# Reading an antibody interface on a DUF6894 domain, one mutant at a time

The surface that the binder covers is mostly nonpolar: strand and helix residues offer aliphatic and aromatic side chains, and loops beside them add glycines, a proline and a few charged groups. It belongs to a DUF6894 domain-containing protein from Bradyrhizobium, and the binder is an antibody Fv, a VH paired with a VL.

Target sequence: MSRFFFDLFFDRYVVLDPGGMLFEYPTSAAAAADELARHLLLMRSELRNSGSWIRVRDERRREVYRSSIDPDAAGGSTT

Starting design, the first reference: VH: QVQLVQSGAEVKKPGSSVKVSCKASGGSIRGYPIGWVRQAPGQGLEWMGVIVEQEGLLDYPQRFQGRVTITADESTATAYMELRSLRSDDTAVYYCARQKDEYVIFQYFEYWGQGTLVTVSS VL: DIQMTQSPSSLSASVGDRVTITCRASDMVFNYLNWYQHKPGEAPKLLIYSADILQTGVPSRFSGSGSGTDFTLTINNLQPEDFATYYCQQQFFLIVSFGGGTKVEIK

Folding the sequences together gives this model.
């Protein structure tokens, strides 16, 4: 069980997660980030085509995962 | 610490407009979200909208679309809320509010102005 | 838009009581839920942010809990200065909604 923090990057702005959430594994936190990104895209149309993402940080403030918001907006390229 | 100082109370007639100012004393508004909230007598807090910088992001609740304009002037560290086509039920105390940190899209409001009473009567 | 439903709308309690206020979101807000105290003639005051984090300078008799859609503010050992109206507030990016408020009255 460790705490992971989910920050939103949009344009030049950051929404920091001051509280974080507890997960047993980093892969569980990564799955939660993907769910948060999906939910944000459904709720906020201005995030479409914005190149935004969710950064997952661990307790040492290190980035351990990213989830792109609206990944299909990257111009149809697959990678 | 930052203080938000609002313009003084106003008495307005129905159909007119009001523009309330909110100045960040001793500081800048650049990069700080400024939100607006009102409370009518006997009512709860009502969200009116937010601005981030003078050229930046804006959001208004649907019920205020077309009647409210929120602006900012970074050179004077002042945000403004203008409400048009005033009705008697727009009588309320109007507050501005700000986050602690710049360039962080806010999750809460820590600093609040003192409030501006706007009375709309014939 | 996310609707925030608070209950109760008002309550009466005695000094020393434990008070519980609930807030329900119409859609998932994760932990992005704040609590404010508002007294007549004063600006609102932030008590709790991110559902359960106590703001600096707020007495520890206040606590928050919940995530997702159901949230609770608890006041232990109610004091005379806690007579106020309490609001939950979600903020998800730029979308902000307040609950209808809960007025806490001292018996």
């Amino acid at each position: 069980m460790s705490r992971f923090f989910f920050d939103l990057f949009f344009d030049r702005y950051v929404v920091l997660d001051p509280g974080g959430m507890l997960f047993e594994y980093p892969t569980s936190a990564a799955a939660a980030a993907d769910e948060l990104a999906r939910h944000l895209l459904l709720m906020r149309s201005e995030l479409r085509n914005s190149g935004s993402w969710i950064r997952v940080r661990d307790e040492r403030r290190r980035e351990v995962y990213r989830s792109s918001i609206d990944p299909d907006a990257a111009g149809g390229s697959t990678t | 610490q930052v203080q938000l100082v609002q313009s003084g109370a106003e008495v307005k007639k129905p159909g007119s407009s009001v523009k309330v100012s909110c100045k960040a004393s001793g500081g800048s508004i650049r990069g700080y979200p400024i939100g607006w909230v009102r409370q009518a007598p006997g009512q709860g807090l009502e969200w009116m909208g937010v601005i981030v910088e003078q050229e930046g992001l804006l959001d208004y609740p649907q019920r205020f679309q077309g009647r409210v304009t929120i602006t900012a002037d970074e050179s004077t560290a002042t945000a403004y809320m203008e409400l048009r086509s005033l009705r008697s039920d727009d009588t309320a105390v109007y507050y501005c509010a700000r986050q602690k940190d710049e360039y962080v899209i806010f999750q809460y409001f820590e600093y609040w102005g003192q409030g501006t009473l706007v009375t709309v009567s014939s | 838009d996310i609707q925030m439903t608070q209950s109760p709308s008002s309550l009466s309690a005695s000094v020393g009581d434990r008070v519980t206020i609930t807030c329900r979101a119409s859609d998932m807000v994760f932990n992005y839920l704040n609590w404010y105290q508002h007294k007549p003639g004063e600006a609102p005051k932030l008590l709790i942010y991110s559902a359960d984090i106590l703001q600096t300078g707020v007495p520890s008799r206040f606590s928050g809990s919940g995530s997702g859609t159901d949230f609770t503010l608890t006041i232990n050992n109610l004091q005379p200065e806690d007579f106020a109206t309490y609001y939950c507030q979600q903020q998800f990016f730029l979308i902000v909604s307040f609950g209808g408020g809960t007025k806490v009255e001292i018996k």

Prefixes mark the binder's chains, H: for heavy and L: for light; a residue without a prefix belongs to the target. Numbering runs sequentially along each chain. Every structure and every gain, loss or tie described here is a computed estimate, not a measurement.

On the target, the covered strands include L8, Y13 and V15, the helix residues include L36, L40 and M43, and the loops include R12 and the stretch from L16 to G20. The heavy chain sits mainly over R12 to L16, while the light chain covers the helix and the glycine loop.

## H:V52I/H:E53L/L:I95L

What happens when two neighbors in CDR-H2 and one residue in CDR-L3 become these aliphatic side chains?

Result: the mutant ranks lower, so the starting design remains the reference. There, H:V52 lies against Y13, H:E53 forms a salt bridge with R12, and L:I95 rests on R44. The mutant has no confidently modelled pose, so its new contacts are unknown. Leucine has no charge to pair with R12, which may contribute, but the substitutions cannot be separated.

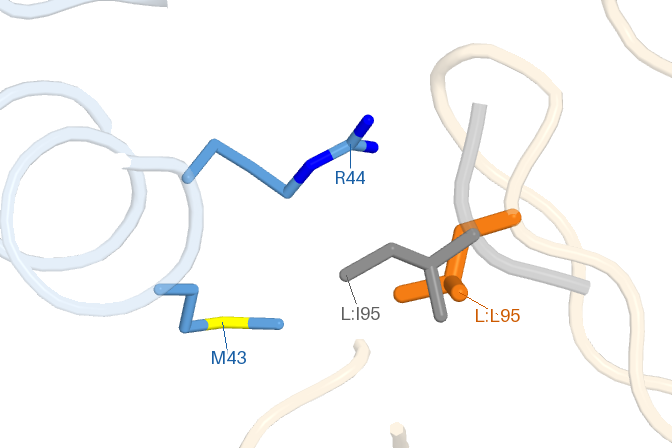
Close-up of L:I95L near target M43 and R44, with the old side chain in gray, the new one in orange and the target's residues in blue. In every panel, a dashed line is a polar contact in that particular model; the discussion ignores those that don't recur across predictions.

## L:F30Q/L:N31H/L:Y32F

What do three consecutive substitutions in CDR-L1 do, when one ring is lost, one is gained and one loses its hydroxyl?

Result: predicted affinity is higher, and this mutant becomes the reference. L:F30 sits on L36 and H39; L:Q30 makes only marginal contact with F6, M21, A32 and L36. L:N31 has slight contact with D17 and G20, whereas L:H31 hydrogen-bonds to D17 and also meets F6, G20 and M21. L:F32 gains firmer contact with D17 and L36, while L:I53 loses G19. A polar histidine, possibly carrying positive charge, plausibly suits acidic D17, though the three changes arrive together.

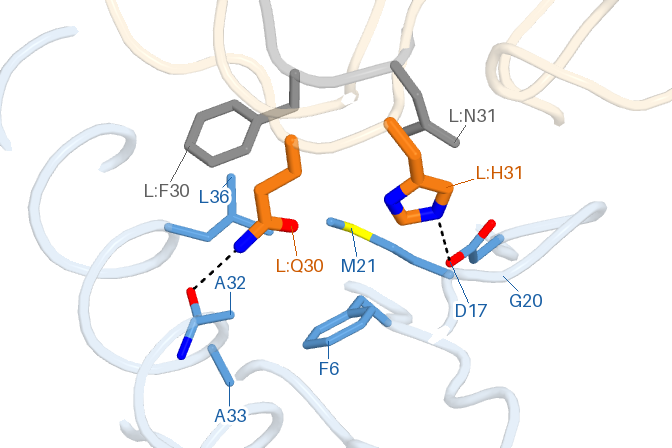
Close-up of L:N31H and L:F30Q with target F6, D17, G20, M21, A32, A33 and L36.

## H:I105Y/H:Q107N/L:H31Q/L:Y49V

Can CDR-H3 take a tyrosine and an asparagine while the light chain changes at H31 and at framework position 49?

Result: the mutant ranks far lower, and the reference stands. In the reference, H:I105 lies on Y13 and V15 and shares backbone hydrogen bonds with V14 and L16. H:Q107 touches V15 and P18, and its side chain bonds to the backbone of L16. L:H31 engages D17, and L:Y49 covers P18. No reliable pose emerges for the mutant. Tyrosine's larger, more polar side chain may fit poorly where isoleucine sits, but any of the four could matter.

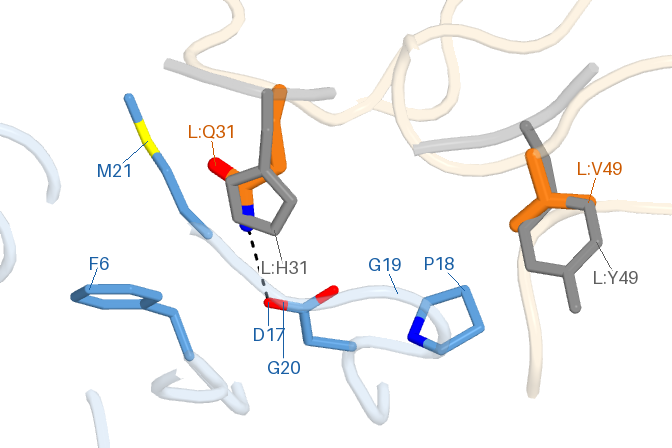
Close-up of L:H31Q and L:Y49V with target F6, D17, P18, G19, G20 and M21.

## H:Y103E/H:F106S/L:V29I/L:I95L

How does the design respond when CDR-H3 swaps two aromatics for polar residues, and the light chain exchanges aliphatics in CDR-L1 and CDR-L3?

Result: this mutant is predicted to improve binding and becomes the reference. H:103 and L:29 have no steady target contact before or after. H:F106 rests on L16, while H:S106 has only a faint contact there. L:I95 and L:L95 both lie against M43 and R44. The listed contacts do not explain the gain, and no single substitution can claim it.

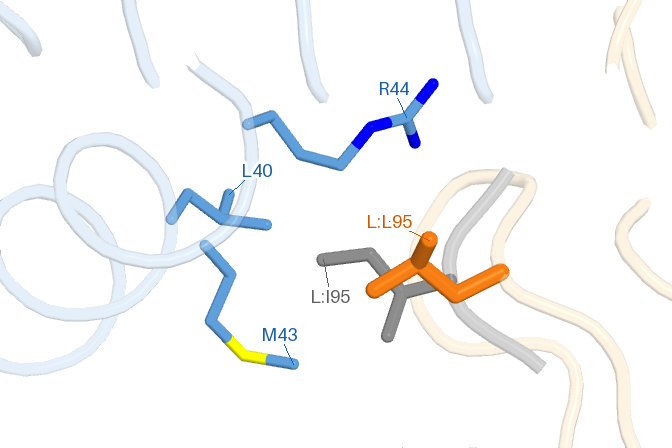
Close-up of L:I95L with target L40, M43 and R44.

## H:L57F/H:I105V/L:S50N/L:I53V

What if CDR-H2 gains a ring, CDR-H3 loses a carbon, and two CDR-L2 residues change as well?

Result: predicted affinity is far lower, so the reference is unchanged. H:L57 contacts F10 and Y13 and makes a backbone hydrogen bond to Y13; H:F57 keeps only packing on Y13. H:V105 has weak contact with V14, V15 and L16, without the backbone bonds of H:I105. L:S50 bonds through its side chain to the backbone of G19, whereas L:N50 bonds to D17 and to the backbone of G20. L:V53 holds R3 and G19 only loosely. H:V52 and H:E53 also lose Y13 and R12, while L:L94 gains V15. Valine is smaller than isoleucine, which may weaken the H:105 contact.

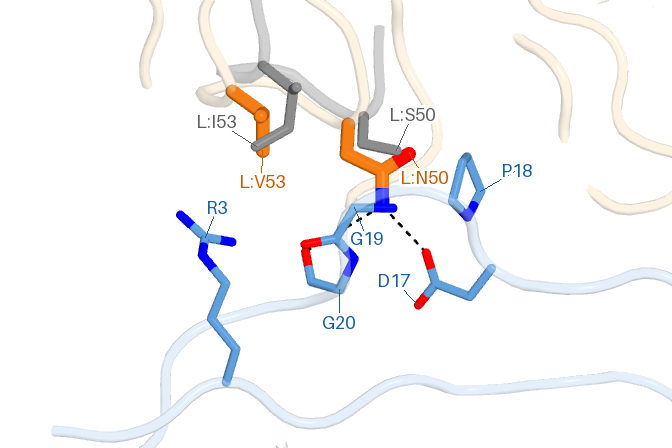
Close-up of L:S50N and L:I53V with target R3, D17, P18, G19 and G20.

## H:L57V/L:F32W/L:L94M/L:L95T

Does a shorter residue at H:57 work alongside a larger ring in CDR-L1 and two changes in CDR-L3?

Result: it ranks lower, and the reference is kept. H:V57 has no steady contact in place of H:L57's hold on F10 and Y13. L:W32 remains on D17, as L:F32 does. L:M94 reaches F10, where L:L94 only grazes R44. L:L95 covers M43 and R44, but L:T95 retains just a light touch on R44. The salt bridge to R12 passes from H:E53 to H:E55, H:V52 leaves Y13, and L:D27 meets M43. Threonine is smaller and more polar than leucine, perhaps a poorer partner for M43.

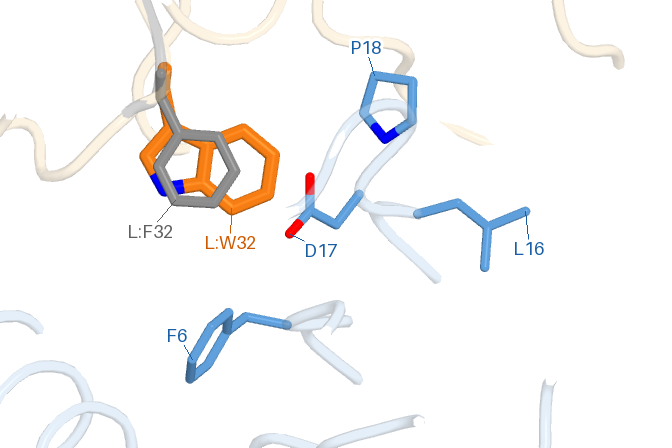
Close-up of L:F32W with target F6, L16, D17 and P18.

## H:V104S/H:I105L/H:Q107S/H:E110A

Can CDR-H3 absorb four substitutions at once, two of them to serine?

Result: the mutant ranks about level with the reference, which is retained. H:S104 stays on L16, as H:V104 does, and its side chain adds a hydrogen bond to that residue's backbone. H:L105 covers F10, Y13 and V15 but gives up the backbone bonds. H:Q107 contacts V15 and bonds to the L16 backbone; H:S107 does neither steadily. H:110 has no steady contact either way. H:S106 gains a bond to the L16 backbone, while H:V52 and H:E53 lose Y13 and R12. New polar contacts from serine may offset some losses.

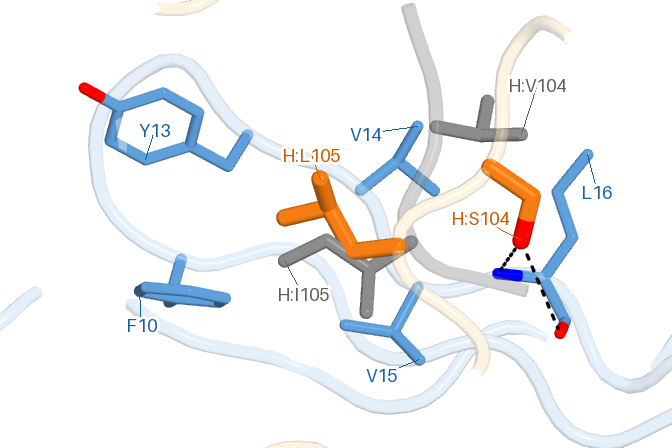
Close-up of H:I105L and H:V104S with target F10, Y13, V14, V15 and L16.

## H:L57E/H:Y108W/L:L95I

What does a negative charge at H:57 do, together with a larger ring at H:108 and a branched residue at L:95?

Result: predicted affinity is lower, and the reference does not change. H:E57 has no steady target contact, unlike H:L57, which meets F10 and Y13. H:W108 stays on P18 just as H:Y108 does. L:I95 keeps R44 but not M43. Charged glutamate is a likely mismatch for the nonpolar contact that leucine makes, although L:L95I may also contribute.

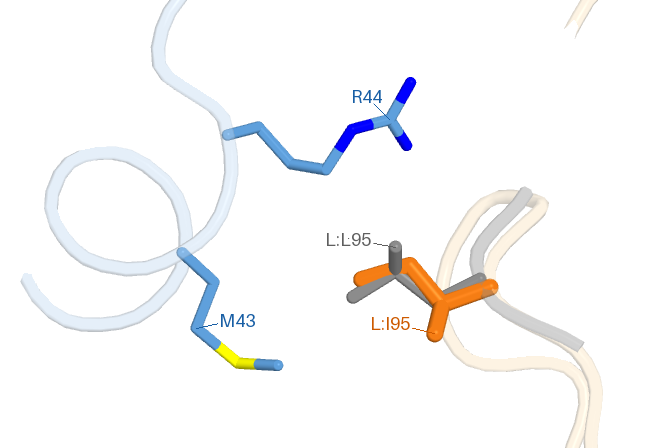
Close-up of L:L95I with target M43 and R44.

## H:E102G/H:I105L/L:Y49L

Is leucine an adequate stand-in for isoleucine at H:105 and for tyrosine at L:49, with glycine at H:102?

Result: binding is predicted to be essentially unchanged, so the reference remains. H:102 lacks a steady contact before and after. H:L105 keeps Y13, V15 and the backbone bond with V14, but not the one with L16. L:L49 covers P18, as L:Y49 does. L:I53 gains R3 and L:L94 gains V15, while H:V52 loses Y13. Leucine and isoleucine are similarly sized and nonpolar, consistent with the small overall effect.

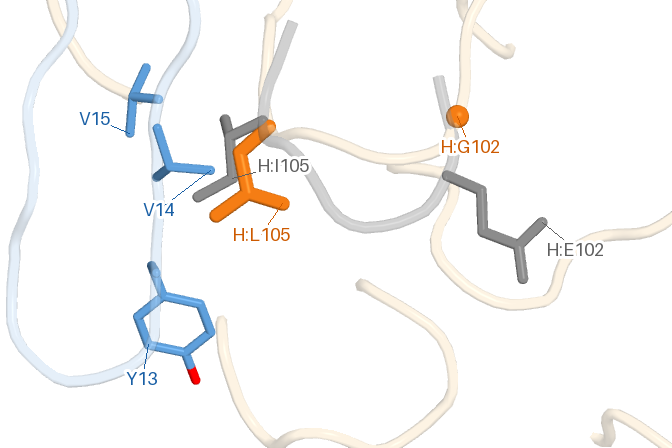
Close-up of H:I105L and H:E102G with target Y13, V14 and V15.

## H:I105L/L:Q30F/L:F93S

What follows when leucine at H:105 is joined by a ring at L:30 and a serine at L:93?

Result: the mutant ranks far lower, leaving the reference in place. H:L105 keeps all the contacts of H:I105. L:Q30 lies on M21, but L:F30 shifts to E35 and L36. L:F93 covers L8 and V15; L:S93 holds nothing steadily. H:E55 takes over the R12 salt bridge from H:E53, and H:V52 loses Y13. Small, polar serine probably cannot replace the aromatic side chain beside L8 and V15, though L:Q30F may also add to the loss.

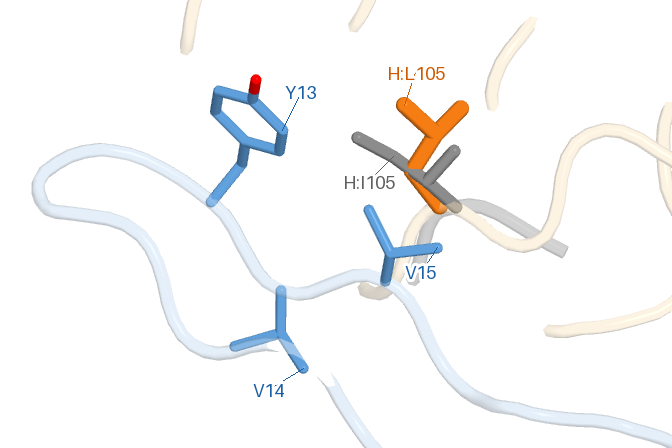
Close-up of H:I105L with target Y13, V14 and V15.

## H:L57E/L:Q30K/L:I53V

How does glutamate at H:57 fare beside lysine in CDR-L1 and valine in CDR-L2?

Result: this combination is predicted to impair binding, and the reference holds. H:E57 again lacks the F10 and Y13 contacts of H:L57. L:K30 touches L36, whereas L:Q30 touches M21. L:V53 stays on G19 like L:I53, and L:Y49 reaches G19 too. The salt bridge between H:E53 and R12 disappears. Glutamate's charge is again a plausible problem at H:57, but lysine's share is unresolved.

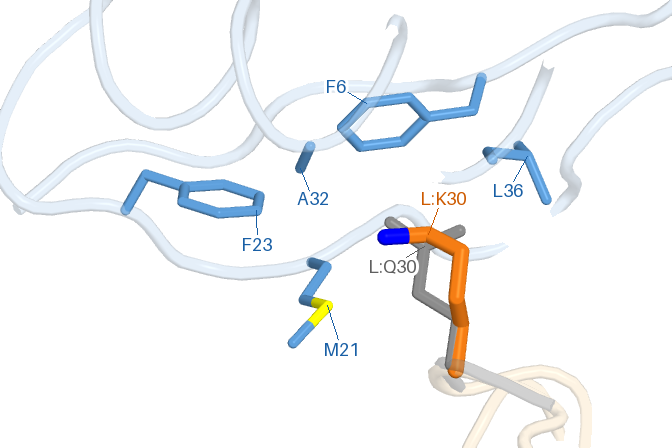
Close-up of L:Q30K with target F6, M21, F23, A32 and L36.

## L:M28S/L:Q30V/L:Y49T/L:F93E

What do four light-chain substitutions do, including an acid at L:93?

Result: predicted affinity is far lower, and the reference stays. Its L:M28 lies on H39, L:Q30 on M21, L:Y49 on P18, and L:F93 on L8 and V15. The mutant's binding pose is too uncertain to read replacement contacts. A charged glutamate is expected to sit badly beside L8 and V15, but the other three changes may matter as well.

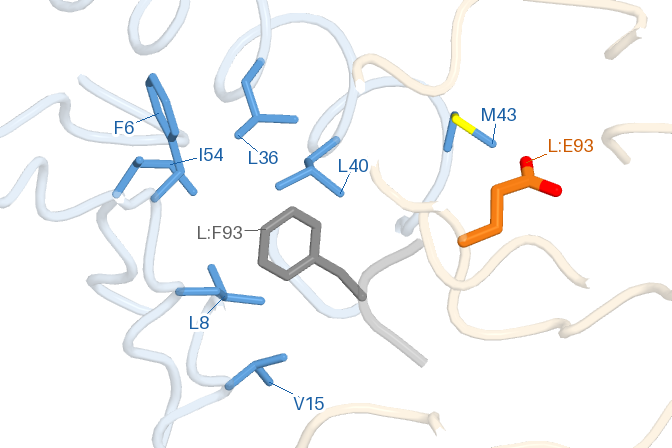
Close-up of L:F93E, laid onto the earlier design's pose, with target F6, L8, V15, L36, L40, M43 and I54.

## H:Y108F/L:D52E/L:F93H/L:L95I

Do conservative changes at H:108 and L:52 sit comfortably with histidine at L:93 and isoleucine at L:95?

Result: the mutant ranks lower, so the reference carries on. H:F108 remains on P18, and L:E52 preserves the salt bridge that L:D52 makes with R3. L:H93 moves from L8 and V15 to M43 and R44, the pair that L:L95 covers in the reference; L:I95 has no steady contact. Histidine is more polar than phenylalanine, which may suit L8 and V15 less well.

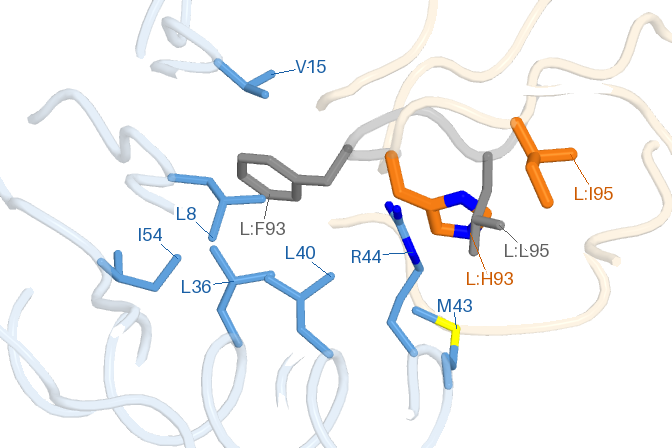
Close-up of L:F93H and L:L95I with target L8, V15, L36, L40, M43, R44 and I54.

## H:L57M/L:I53Q/L:F93M

Can flexible methionine replace both H:L57 and L:F93 while glutamine enters CDR-L2?

Result: predicted affinity is lower, and the reference is retained. H:M57 loses the steady contacts with F10 and Y13. L:Q53 still meets G19. L:M93 touches L8, F10 and L40, where L:F93 touches L8 and V15. H:E55 takes up the R12 salt bridge and contacts Y13 as H:E53 and H:V52 let go; H:Q107 gains P18. Methionine is nonpolar but not aromatic, a possible drawback at L:93.

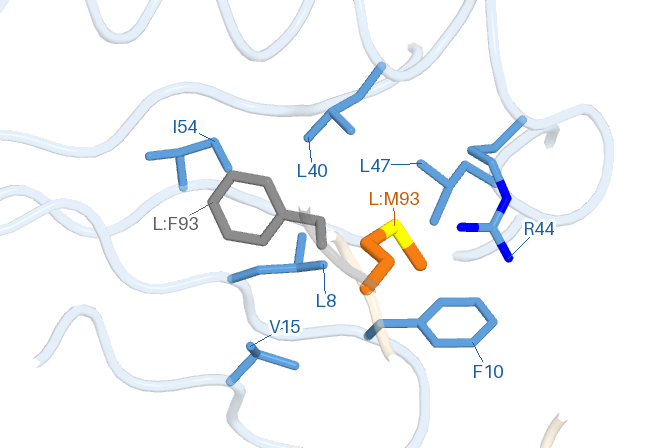
Close-up of L:F93M with target L8, F10, V15, L40, R44, L47 and I54.

## H:I105Q/L:F32Y/L:S50T

What does a polar side chain at H:105 do, alongside an added hydroxyl at L:32 and a methyl at L:50?

Result: it ranks far lower, and the reference persists. H:Q105 keeps V15 but loses Y13 and the backbone bonds with V14 and L16. L:F32 lies on D17, while the side chain of L:Y32 bonds to the backbone of F6. L:T50 keeps L:S50's bond to the G19 backbone and adds P18. H:E55 gains Y13 and both a salt bridge and a backbone bond to R12, as H:V52 and H:E53 lose their contacts. Polar glutamine likely suits Y13 and V15 less well than isoleucine does.

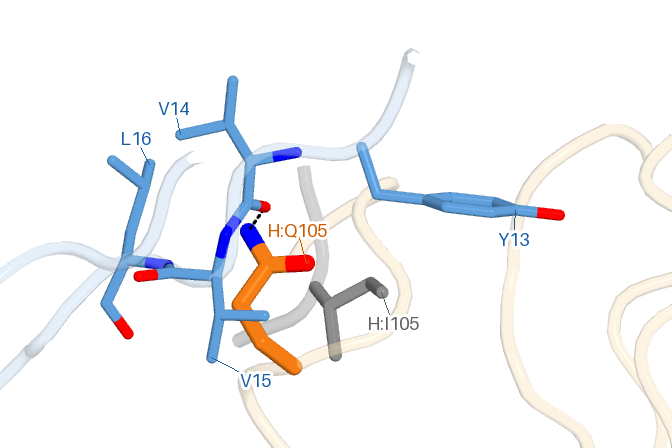
Close-up of H:I105Q with target Y13, V14, V15 and L16.

## H:P33A/L:Y49L/L:F93Y

What changes when CDR-H1 loses a proline, L:49 becomes leucine, and L:93 keeps its ring but gains a hydroxyl?

Result: this mutant ranks higher and becomes the reference. H:33 has no steady contact in either form, and L:L49 stays on P18. L:Y93 keeps L8 and V15, adds L36, L40 and I54, and bonds through its side chain to the backbone of F6 and through its own backbone to R44. H:E55 gains Y13, L:M28 gains L36 and L:I53 gains R3. Against that, H:V52 loses Y13, H:E53 loses R12 and H:I105 loses its backbone bond with V14. Tyrosine combines an aromatic ring with a polar hydroxyl, which may suit this mixed site, though the gain belongs to the set.

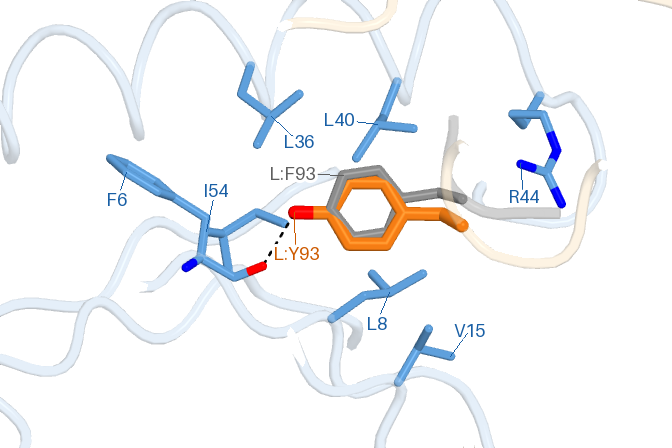
Close-up of L:F93Y with target F6, L8, V15, L36, L40, R44 and I54.

## The resulting design

The last mutant is the overall best, and it ranks far higher than the starting design.

Final design: VH: QVQLVQSGAEVKKPGSSVKVSCKASGGSIRGYAIGWVRQAPGQGLEWMGVIVEQEGLLDYPQRFQGRVTITADESTATAYMELRSLRSDDTAVYYCARQKDEEVISQYFEYWGQGTLVTVSS VL: DIQMTQSPSSLSASVGDRVTITCRASDMIQHFLNWYQHKPGEAPKLLILSADILQTGVPSRFSGSGSGTDFTLTINNLQPEDFATYYCQQQFYLLVSFGGGTKVEIK

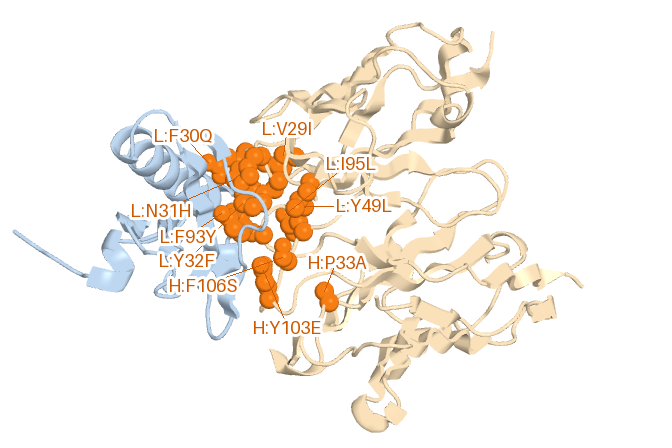
The whole final complex, with the target in pale blue, the binder in pale orange, and the side chains that differ from the start as orange spheres.

## What this target wants from a binder

The predictions favor an aromatic residue at L:93, over L8 and V15. Tyrosine appears in the best design, while serine, glutamate, histidine and methionine all appear in lower-ranked mutants, always with other changes. At H:105, they favor isoleucine or leucine against Y13 and V15. Leucine holds level in two mutants and falls only alongside L:Q30F and L:F93S; tyrosine, valine and glutamine accompany large losses.

Keeping leucine at H:57 looks prudent, since every mutant that replaces it ranks lower, although it has no listed contact in the final model. Near D17, histidine at L:31 is favored, with its own effect not isolated. Leucine at L:95 is compatible with the best designs, while threonine and a return to isoleucine come with losses. At L:49, tyrosine and leucine both cover P18.

Around the edges, L:S50 suits the G19 backbone, and an acid at L:52 can pair with R3. The H:E53 salt bridge with R12 seems dispensable, as the best design lacks it. What the predictions advise against most is placing small, polar or charged side chains at L:93, or polar ones at H:105, where the target offers mainly nonpolar contacts.